Reading a nanobody interface on a DUF4292 protein

The target is a DUF4292 domain-containing protein from a Bacteroidota bacterium, possibly just one domain of it. The binding site lies mainly on beta strands and adjoining loops, where hydrophobic and aromatic side chains mix with charged ones.

Target sequence: MRSNEFSYNWITSKFSVVIEEGGKKTSFNAHYRAKNDSVMWVSISPALGIEVARVKITKDSVKFMNRINSTYFEGDFNYISNTFGVDVDFDMLQSILTGNAFSSYKEEEFKSFIDKDHYLLSTMRKRKLRKSLQKNDSLDLMVQSIWLEPRSFKISKFGIYDFKTNNNLEVFYSNFTPVESQLFPFNIFFQLTGEKPAKISIQYSKVANDIPQSLPFTIPEKYELMH

Starting nanobody: QVQLVESGGGLVQPGGSLRLSCVDSRSISDLNLSNWYRQAPGKERELVAALIFPDTIVYADSVKGRFTISRDNAKNTVYLQMRDLKPEDTAVYYCNLFEFGSSEPAPWGQGTQVTVSS

A model of the two together, with the target as the first chain:
């Protein structure tokens, strides 16, 4: 599984995003830069190319600013996990964006199956997301699953299933294209179900690795904390 | 197109038994996640039992030893056998089936009412 992952120290890329939520479609373009296991950086712009938001994510922090309304956010991954309704951490997010398995999955004991023409690997995890002050430990588990294409061993589908809340995240990978002799999924489709259903389509247009990048992030003084 | 249909609820005395059924016109496989939930008046819907893989079953602590989840793939049916019923089990019971590889989530059914009273 590791020998077939997309290997990088640095990644720089461009992609387009289409979000469907509540019957509305929103689209934008993004530049994505990351240093593996360290930091993710995103510059978000509409089709006209003017940056409207910037995001910087490290293992311990999530920061973003919205230039349209001059607001910002600084916090941790609880914000992202609450937004999606499933537990997401740094390792998971960076792995999802590159079609890789995240490190905690590689260290866990998993069950293996054959689902049609794909290998299916599944594990159960203790859920870290807390929505209530009261304990509910007996069902504080979720299923994490990956589907592997049998010839390339690339992940074609990833799923997080929180059966306590019925909040689920599914991620579909396609359009695997070589980037310096490594297959990379140029299309990523997210399907969120449950409390906040949404569909997110990502289409990469450029991907390059191992070129060090600057990751500028400065919140202007006049920006207000986002509520 | 297809909806989940729950049935088998009713009025029963404490200590009684009921078997709930959940029928989906789509094929059910051993790899489906098959879940039963319940919602009492004024409360949030809560998971009662889940059949995750061919060999993995999870129950809420409040129903362990009393409820049994099972399925019959030939009939596209998931069952919840309830024994030693208590007044606190009174709720509308819902099933939810999640098929791996499907691009569409399983919709909620109308549910089936279970009332436990003397």
């Amino acid at each position: 599984m590791r020998s077939n992952e997309f290997s990088y120290n640095w990644i720089t890329s461009k992609f387009s995003v289409v979000i469907e939520e509540g019957g509305k479609k929103t689209s934008f373009n993004a530049h994505y830069r990351a240093k593996n296991d360290s930091v993710m950086w995103v510059s978000i712009s509409p089709a006209l190319g003017i940056e409207v938001a910037r995001v910087k994510i490290t293992k311990d922090s999530v920061k973003f600013m919205n230039r349209i309304n001059s607001t910002y956010f600084e916090g941790d991954f609880n914000y992202i996990s609450n937004t999606f309704g499933v537990d997401v951490d740094f390792d998971m997010l960076q792995s999802i964006l590159t079609g890789n398995a995240f490190s905690s999955y590689k260290e866990e004991e998993f069950k293996s199956f054959i689902d049609k023409d794909h290998y299916l690997l599944s594990t159960m995890r203790k859920r870290k997301l807390r929505k209530s002050l009261q304990k509910n430990d007996s069902l504080d588990l979720m299923v994490q699953s990956i589907w592997l294409e049998p010839r390339s061993f690339k992940i074609s589908k990833f799923g997080i299933y929180d059966f306590k809340t019925n909040n689920n995240l599914e991620v579909f990978y396609s359009n695997f294209t070589p980037v310096e002799s490594q297959l990379f999924p140029f299309n990523i489709f997210f399907q969120l179900t449950g409390e906040k259903p949404a569909k997110i389509s990502i289409q990469y247009s450029k991907v390059a690795n191992d070129i060090p990048q600057s990751l500028p992030f400065t919140i202007p003084e006049k920006y207000e904390l986002m509520h | 197109q297809v909806q989940l249909v729950e049935s088998g609820g009713g009025l029963v005395q404490p200590g009684g038994s009921l078997r709930l059924s959940c029928v989906d016109s789509r094929s059910i496989s051993d790899l489906n996640l098959s879940n039963w939930y319940r919602q009492a008046p004024g409360k949030e819907r809560e998971l009662v039992a889940a059949l995750i893989f061919p060999d993995t079953i999870v129950y809420a602590d409040s129903v362990k030893g009393r409820f049994t989840i099972s399925r019959d793939n030939a009939k596209n049916t998931v069952y919840l056998q309830m024994r030693d019923l208590k007044p606190e089990d009174t709720a509308v019971y819902y099933c939810n089936l999640f098929e791996f590889g499907s691009s569409e989530p399983a919709p909620w059914g109308q549910g089936t009412q279970v009332t436990v009273s003397s």

Residues are numbered sequentially along each chain, not by an antibody scheme. All structures, and all verdicts on whether binding rises, falls or holds, come from computation rather than measurement. Each trial alters the parent, meaning the best nanobody so far.

What does G101S do in CDR3, where the glycine only grazes the target's Trp147 and Lys157? The variant is predicted to bind more tightly and becomes the parent. Ser101 merely brushes the target's Lys116, but the binder's Phe100 gains a backbone hydrogen bond to target Lys157, and CDR2 adds hydrophobic contacts. Serine, being less flexible than glycine, may steady the loop.

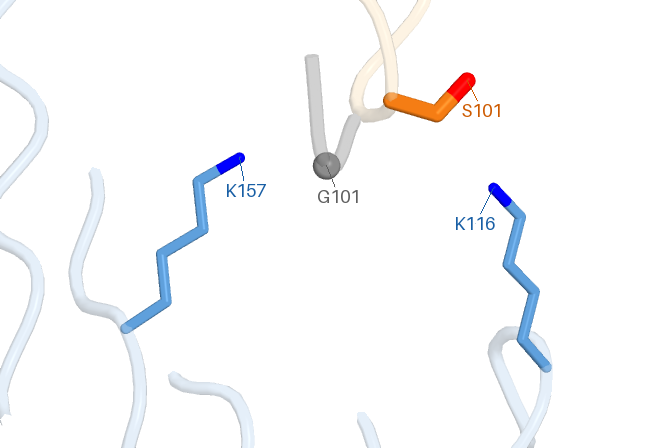
G101S near the target's Lys116 and Lys157, with the old side chain gray, the new one orange and target residues blue. Throughout, dashed lines are the polar contacts of just the one model drawn; the text follows the consensus of the predictions, so the two can differ.

How do F98N and F100Y fare together? Both CDR3 phenylalanines rest on the target's Tyr161, and Phe100 also meets its Trp147 and Lys157. The pair is expected to reduce affinity and is dropped. No reliable pose emerges. Added polarity may suit this aromatic patch poorly, though neither replacement can be blamed alone.

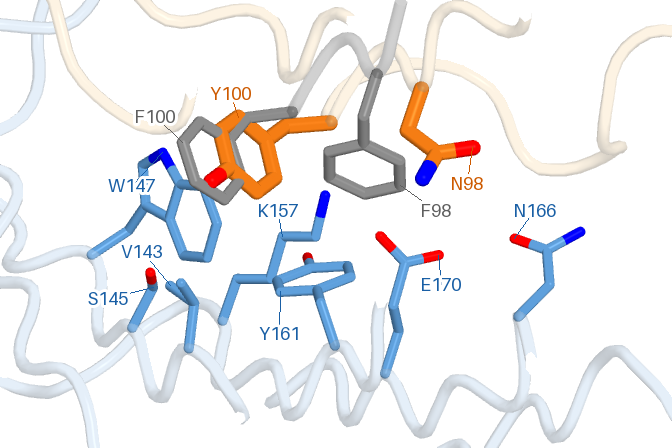
F98N and F100Y with target residues including Trp147, Lys157 and Tyr161.

What follows from P105R, at a CDR3 proline with no lasting target contact? The modelled interaction gets stronger, and the replacement is kept. Arg105 lies against the target's Phe163 and Asn166 and hydrogen-bonds to Asn166, Asn168 and the backbone of Asp162. Its length and hydrogen-bond donors probably let it reach a polar loop that proline cannot use.

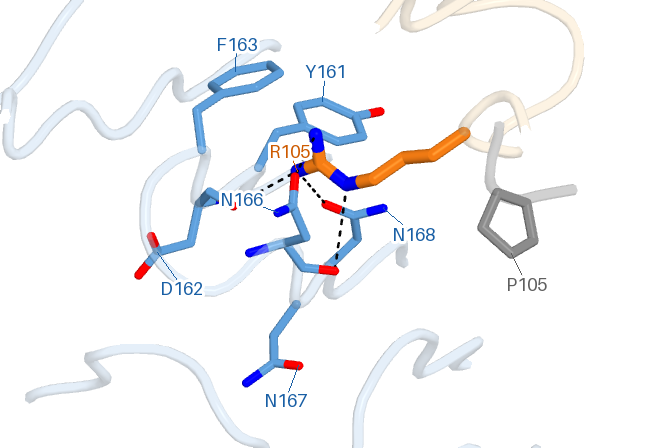
P105R with target residues including Asp162, Phe163, Asn166 and Asn168.

What happens with D55Q, where the CDR2 aspartate forms a salt bridge with the target's Lys111? The variant is far less likely to bind, by the model, and is discarded. It cannot be placed on the target with confidence. Glutamine is longer and uncharged, which suggests that the salt bridge anchors CDR2.

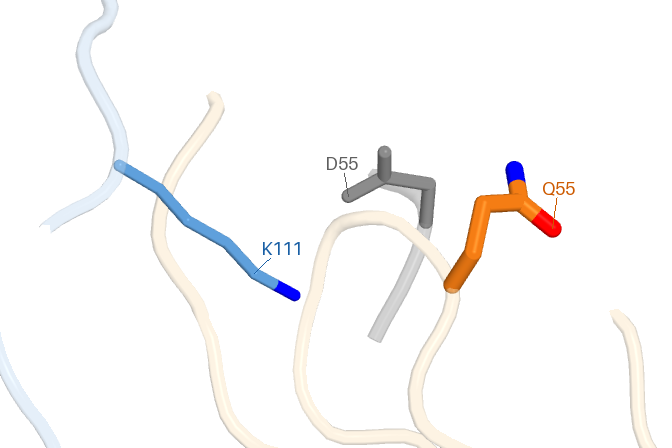
D55Q beside the target's Lys111.

How does F53V affect CDR2, whose phenylalanine leans on the target's Lys111, Phe113 and Ser122? It is predicted to bind more weakly, so the parent stays. Val53 only skims target Phe113, and the binder's Ile52 loses contact with target Leu141. Valine is probably too small to cover this surface.

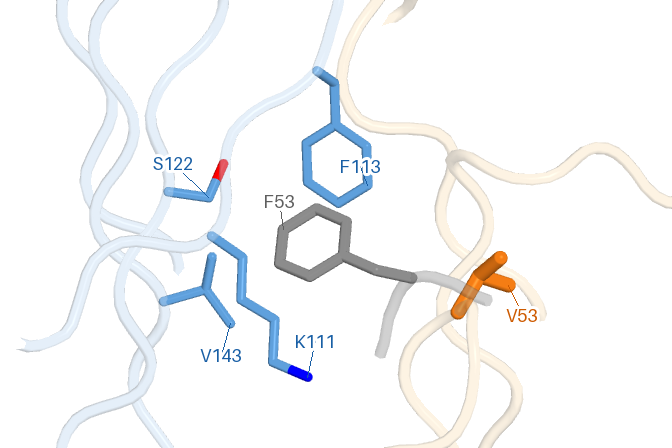
F53V with the target's Lys111, Phe113, Ser122 and Val143.

What comes of combining I52L and S101Y? In this parent, Ile52 of CDR2 sits against the target's Met124, Leu141 and Val143, while Ser101 hydrogen-bonds to its Asp115. The modelled interaction weakens, and the pair is set aside. Leu52 retains only Met124, and Tyr101 touches and hydrogen-bonds to target Lys116 instead of Asp115. Either loss could be responsible.

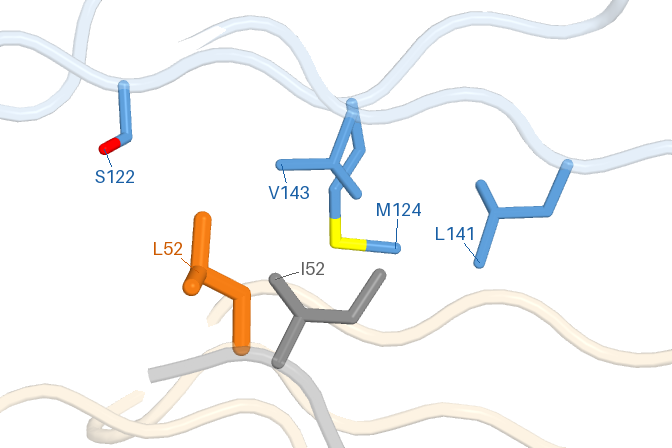
I52L with the target's Ser122, Met124, Leu141 and Val143.

Where does F53I lead, replacing the ring that meets the target's Lys111, Phe113 and Ser122? Predicted binding is about the same, and the parent is retained. Ile53 touches Lys111 and Phe113 only lightly, but the binder gains hydrogen bonds from the Leu47 backbone to target Ser138 and from Thr56 to target Lys111. These may compensate, and isoleucine's extra bulk over valine may help, so a ring seems dispensable here.

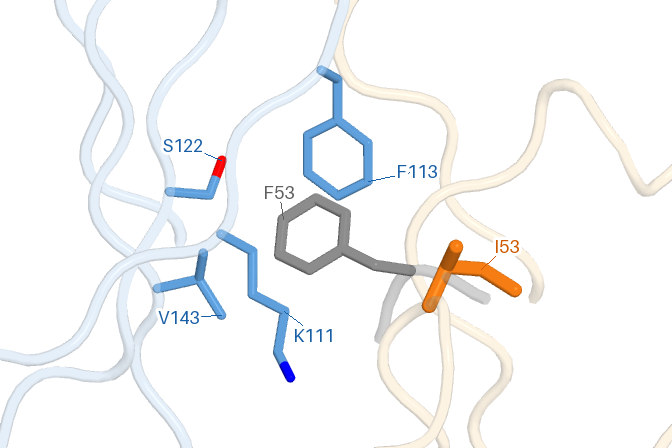
F53I with the target's Lys111, Phe113, Ser122 and Val143.

What is the effect of F53E with D55W? Phe53 contacts the target's Lys111, Phe113 and Ser122, and Asp55 pairs with that same lysine. This combination is expected to reduce affinity sharply and is rejected. The model finds no dependable arrangement. Losing the salt bridge could suffice, as D55Q suggests, although a charge beside target Phe113 may also hurt.

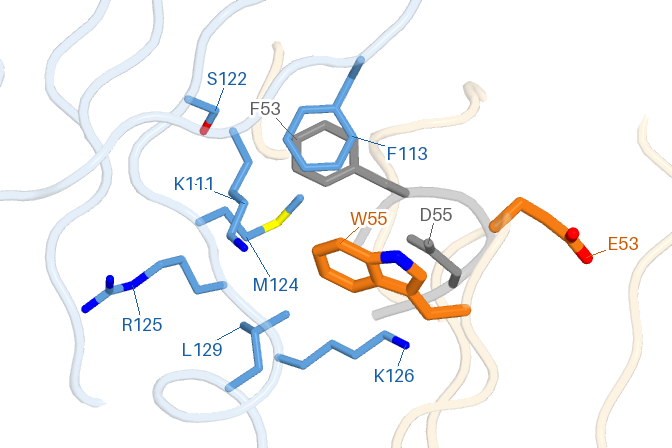
F53E and D55W with target residues including Lys111, Phe113 and Ser122.

How does I52F compare, given that isoleucine nestles against the target's Met124, Leu141 and Val143? The modelled interaction is essentially unchanged, and the parent stands. Phe52 keeps Met124 and takes over target Lys111, Phe113 and Ser122, all of which the binder's Phe53 loses. The larger ring seems to displace its neighbor for no net benefit.

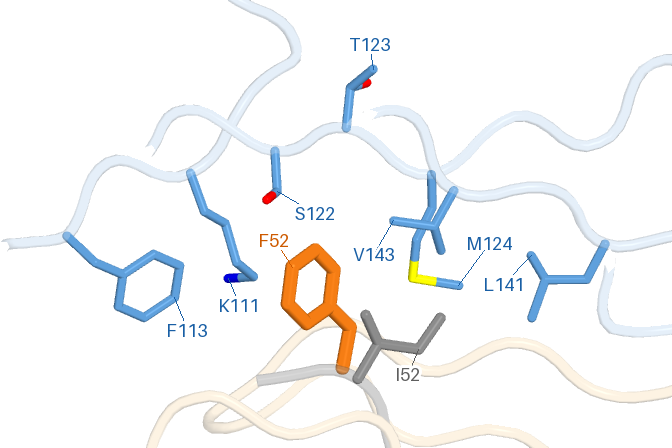
I52F with target residues including Lys111, Phe113, Ser122 and Met124.

What about I52L alongside F100L? Ile52 contacts the target's Met124, Leu141 and Val143, while Phe100 contacts its Val143, Trp147 and Tyr161 and makes a backbone hydrogen bond to Lys157. The variant is predicted to bind more tightly, and both replacements carry forward. Leu52 preserves isoleucine's contacts, and Leu100 keeps Trp147 and Tyr161. The binder's Asn35 now meets target Phe163, and its Ser103 hydrogen-bonds to target Tyr161. Slightly repacked hydrophobic side chains may let the loops settle better, but neither replacement is tested alone.

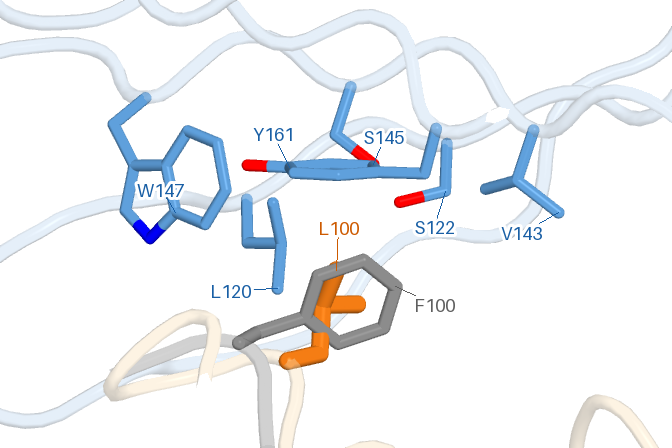
F100L with target residues including Val143, Trp147 and Tyr161.

How do F98L, L100M and S103H act together in CDR3? Phe98 lies on the target's Tyr161 and Phe163, Leu100 on its Trp147 and Tyr161, and Ser103 hydrogen-bonds to its Lys157, Tyr161 and Glu170. By the model, binding becomes much less likely, and the parent remains. No trustworthy pose is found. Removing the ring or crowding the serine's polar niche could explain this, but the effects cannot be separated.

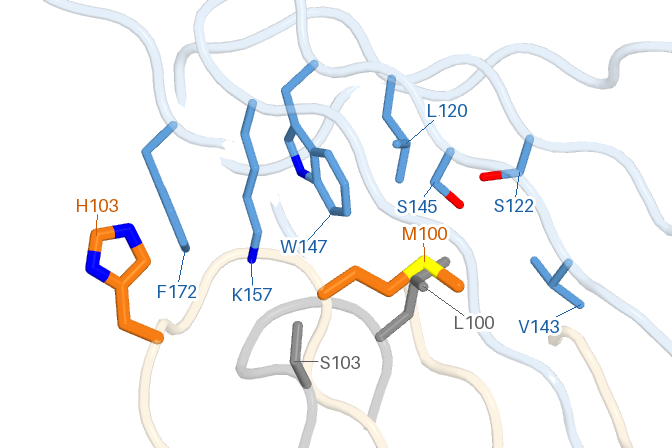
L100M and S103H with target residues including Val143, Trp147 and Lys157.

What does T56N bring to CDR2, where threonine hardly reaches the target's Lys111? It is expected to reduce affinity and is not adopted. Asn56 contacts target Lys111 and Met124, but the binder's Asn35 loses target Phe163, and its framework Tyr37 loses hydrogen bonds to target Phe163 and Asn166. The local gain may come at the expense of the interface elsewhere.

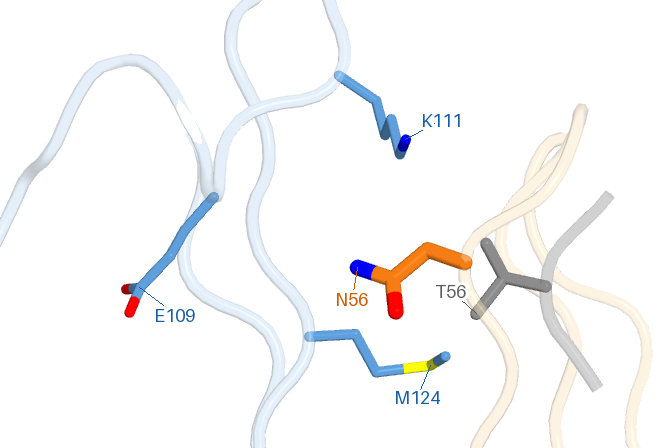
T56N with the target's Glu109, Lys111 and Met124.

What results from L52D, V58M and S101R? Leu52 touches the target's Met124, Leu141 and Val143, Val58 in CDR2 touches its Met124 and Leu139, and Ser101 hydrogen-bonds to its Asp115. The variant is predicted to bind more weakly and is dropped. Asp52 gains a salt bridge to target Lys111 but gives up Leu141 and Val143, while Met58 extends to target Lys126 and Leu141. Arg101 touches Asp115 without a hydrogen bond, and the binder's Phe53 slips off target Phe113. The lost hydrophobic packing may outweigh the gains.

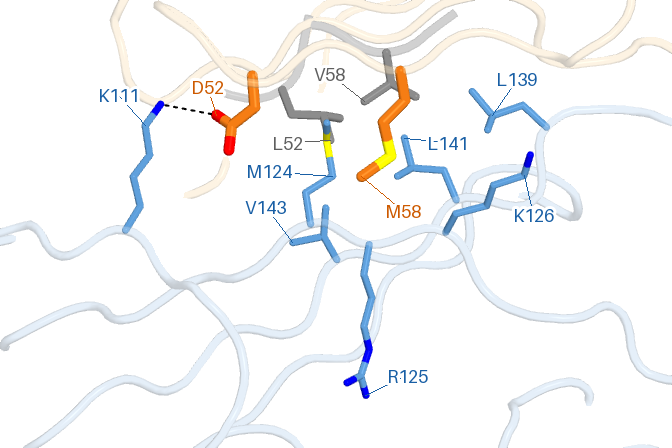
L52D and V58M with target residues including Lys111, Met124, Leu139 and Leu141.

How does the set L33V, T56N and E99N fare? Leu33 in CDR1 rests on the target's Phe163, Thr56 grazes its Lys111, and Glu99 in CDR3 has no consistent partner. The modelled interaction strengthens, and all three are kept. Val33 holds Phe163, Asn56 hydrogen-bonds to the backbone of target Met124, and Asn99 remains unengaged. The binder's Tyr37 again loses its hydrogen bonds. Since T56N alone is unfavorable, the predicted gain seems to need one or both companions, though the contacts do not show why.

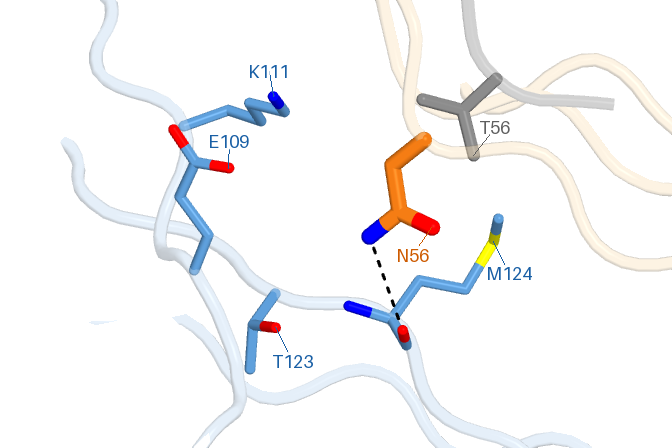
T56N with the target's Glu109, Lys111, Thr123 and Met124.

What does S101D do, where serine hydrogen-bonds to the target's Asp115? It is predicted to bind far more weakly, and the parent stays. Asp101 touches target Trp147 and forms a salt bridge with Lys157, but sits close to the negative Asp115. The binder's Asp30 and Leu31 also lose target Phe113. Trading a hydrogen bond for charge repulsion is the likely cause.

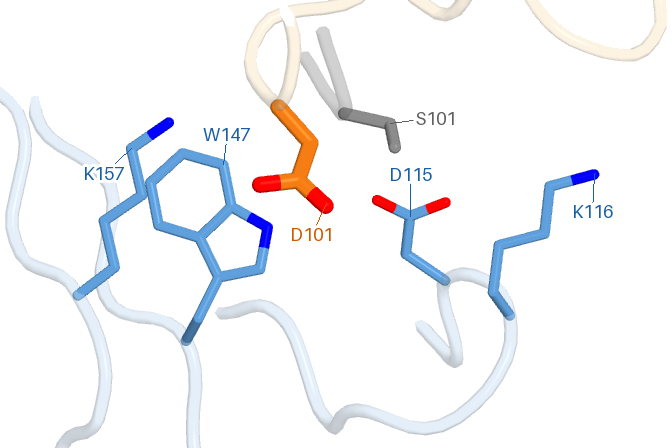
S101D with the target's Asp115, Lys116, Trp147 and Lys157.

The best design overall carries L33V, I52L, T56N, E99N, F100L, G101S and P105R. It is predicted to bind far more tightly than the starting nanobody, with a confidently modelled interface.

Final nanobody: QVQLVESGGGLVQPGGSLRLSCVDSRSISDLNVSNWYRQAPGKERELVAALLFPDNIVYADSVKGRFTISRDNAKNTVYLQMRDLKPEDTAVYYCNLFNLSSSERAPWGQGTQVTVSS

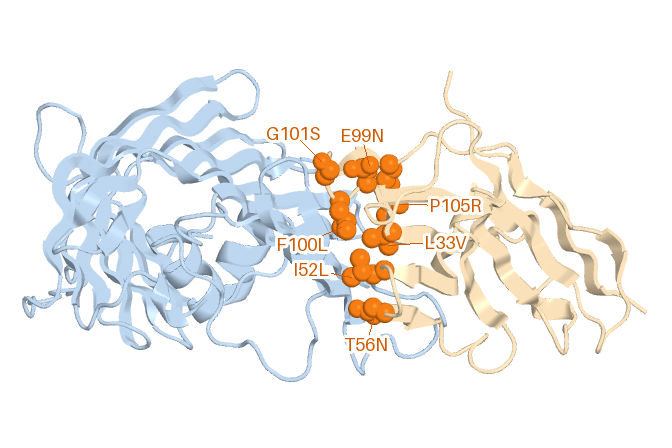
The final complex, with the target pale blue, the binder pale orange and side chains that differ from the start as orange spheres.

The predictions favor hydrophobic cover of the target's strands, held by a few polar anchors. In CDR2, they favor a negative Asp55 facing target Lys111, a hydrophobic residue at 52 against Met124, and phenylalanine or isoleucine at 53 by Phe113. In CDR3, they favor Phe98 on target Tyr161 and Phe163, and Leu100, which ends up against Phe113, Leu120 and Ser122. Small hydroxyl side chains suit binder positions 101, beside target Asp115, and 103, beside Tyr161 and Glu170, while Arg105 reaches the Phe163 loop.

The predictions argue against removing the charge at binder position 55, shrinking 53 to valine or placing an acid at 101. Bulky residues at 101, a charge at 52 and replacements of Phe98 also fare poorly, though only in combinations. Asn56 is favored only with its companions, so each replacement is best judged in the context of the whole interface.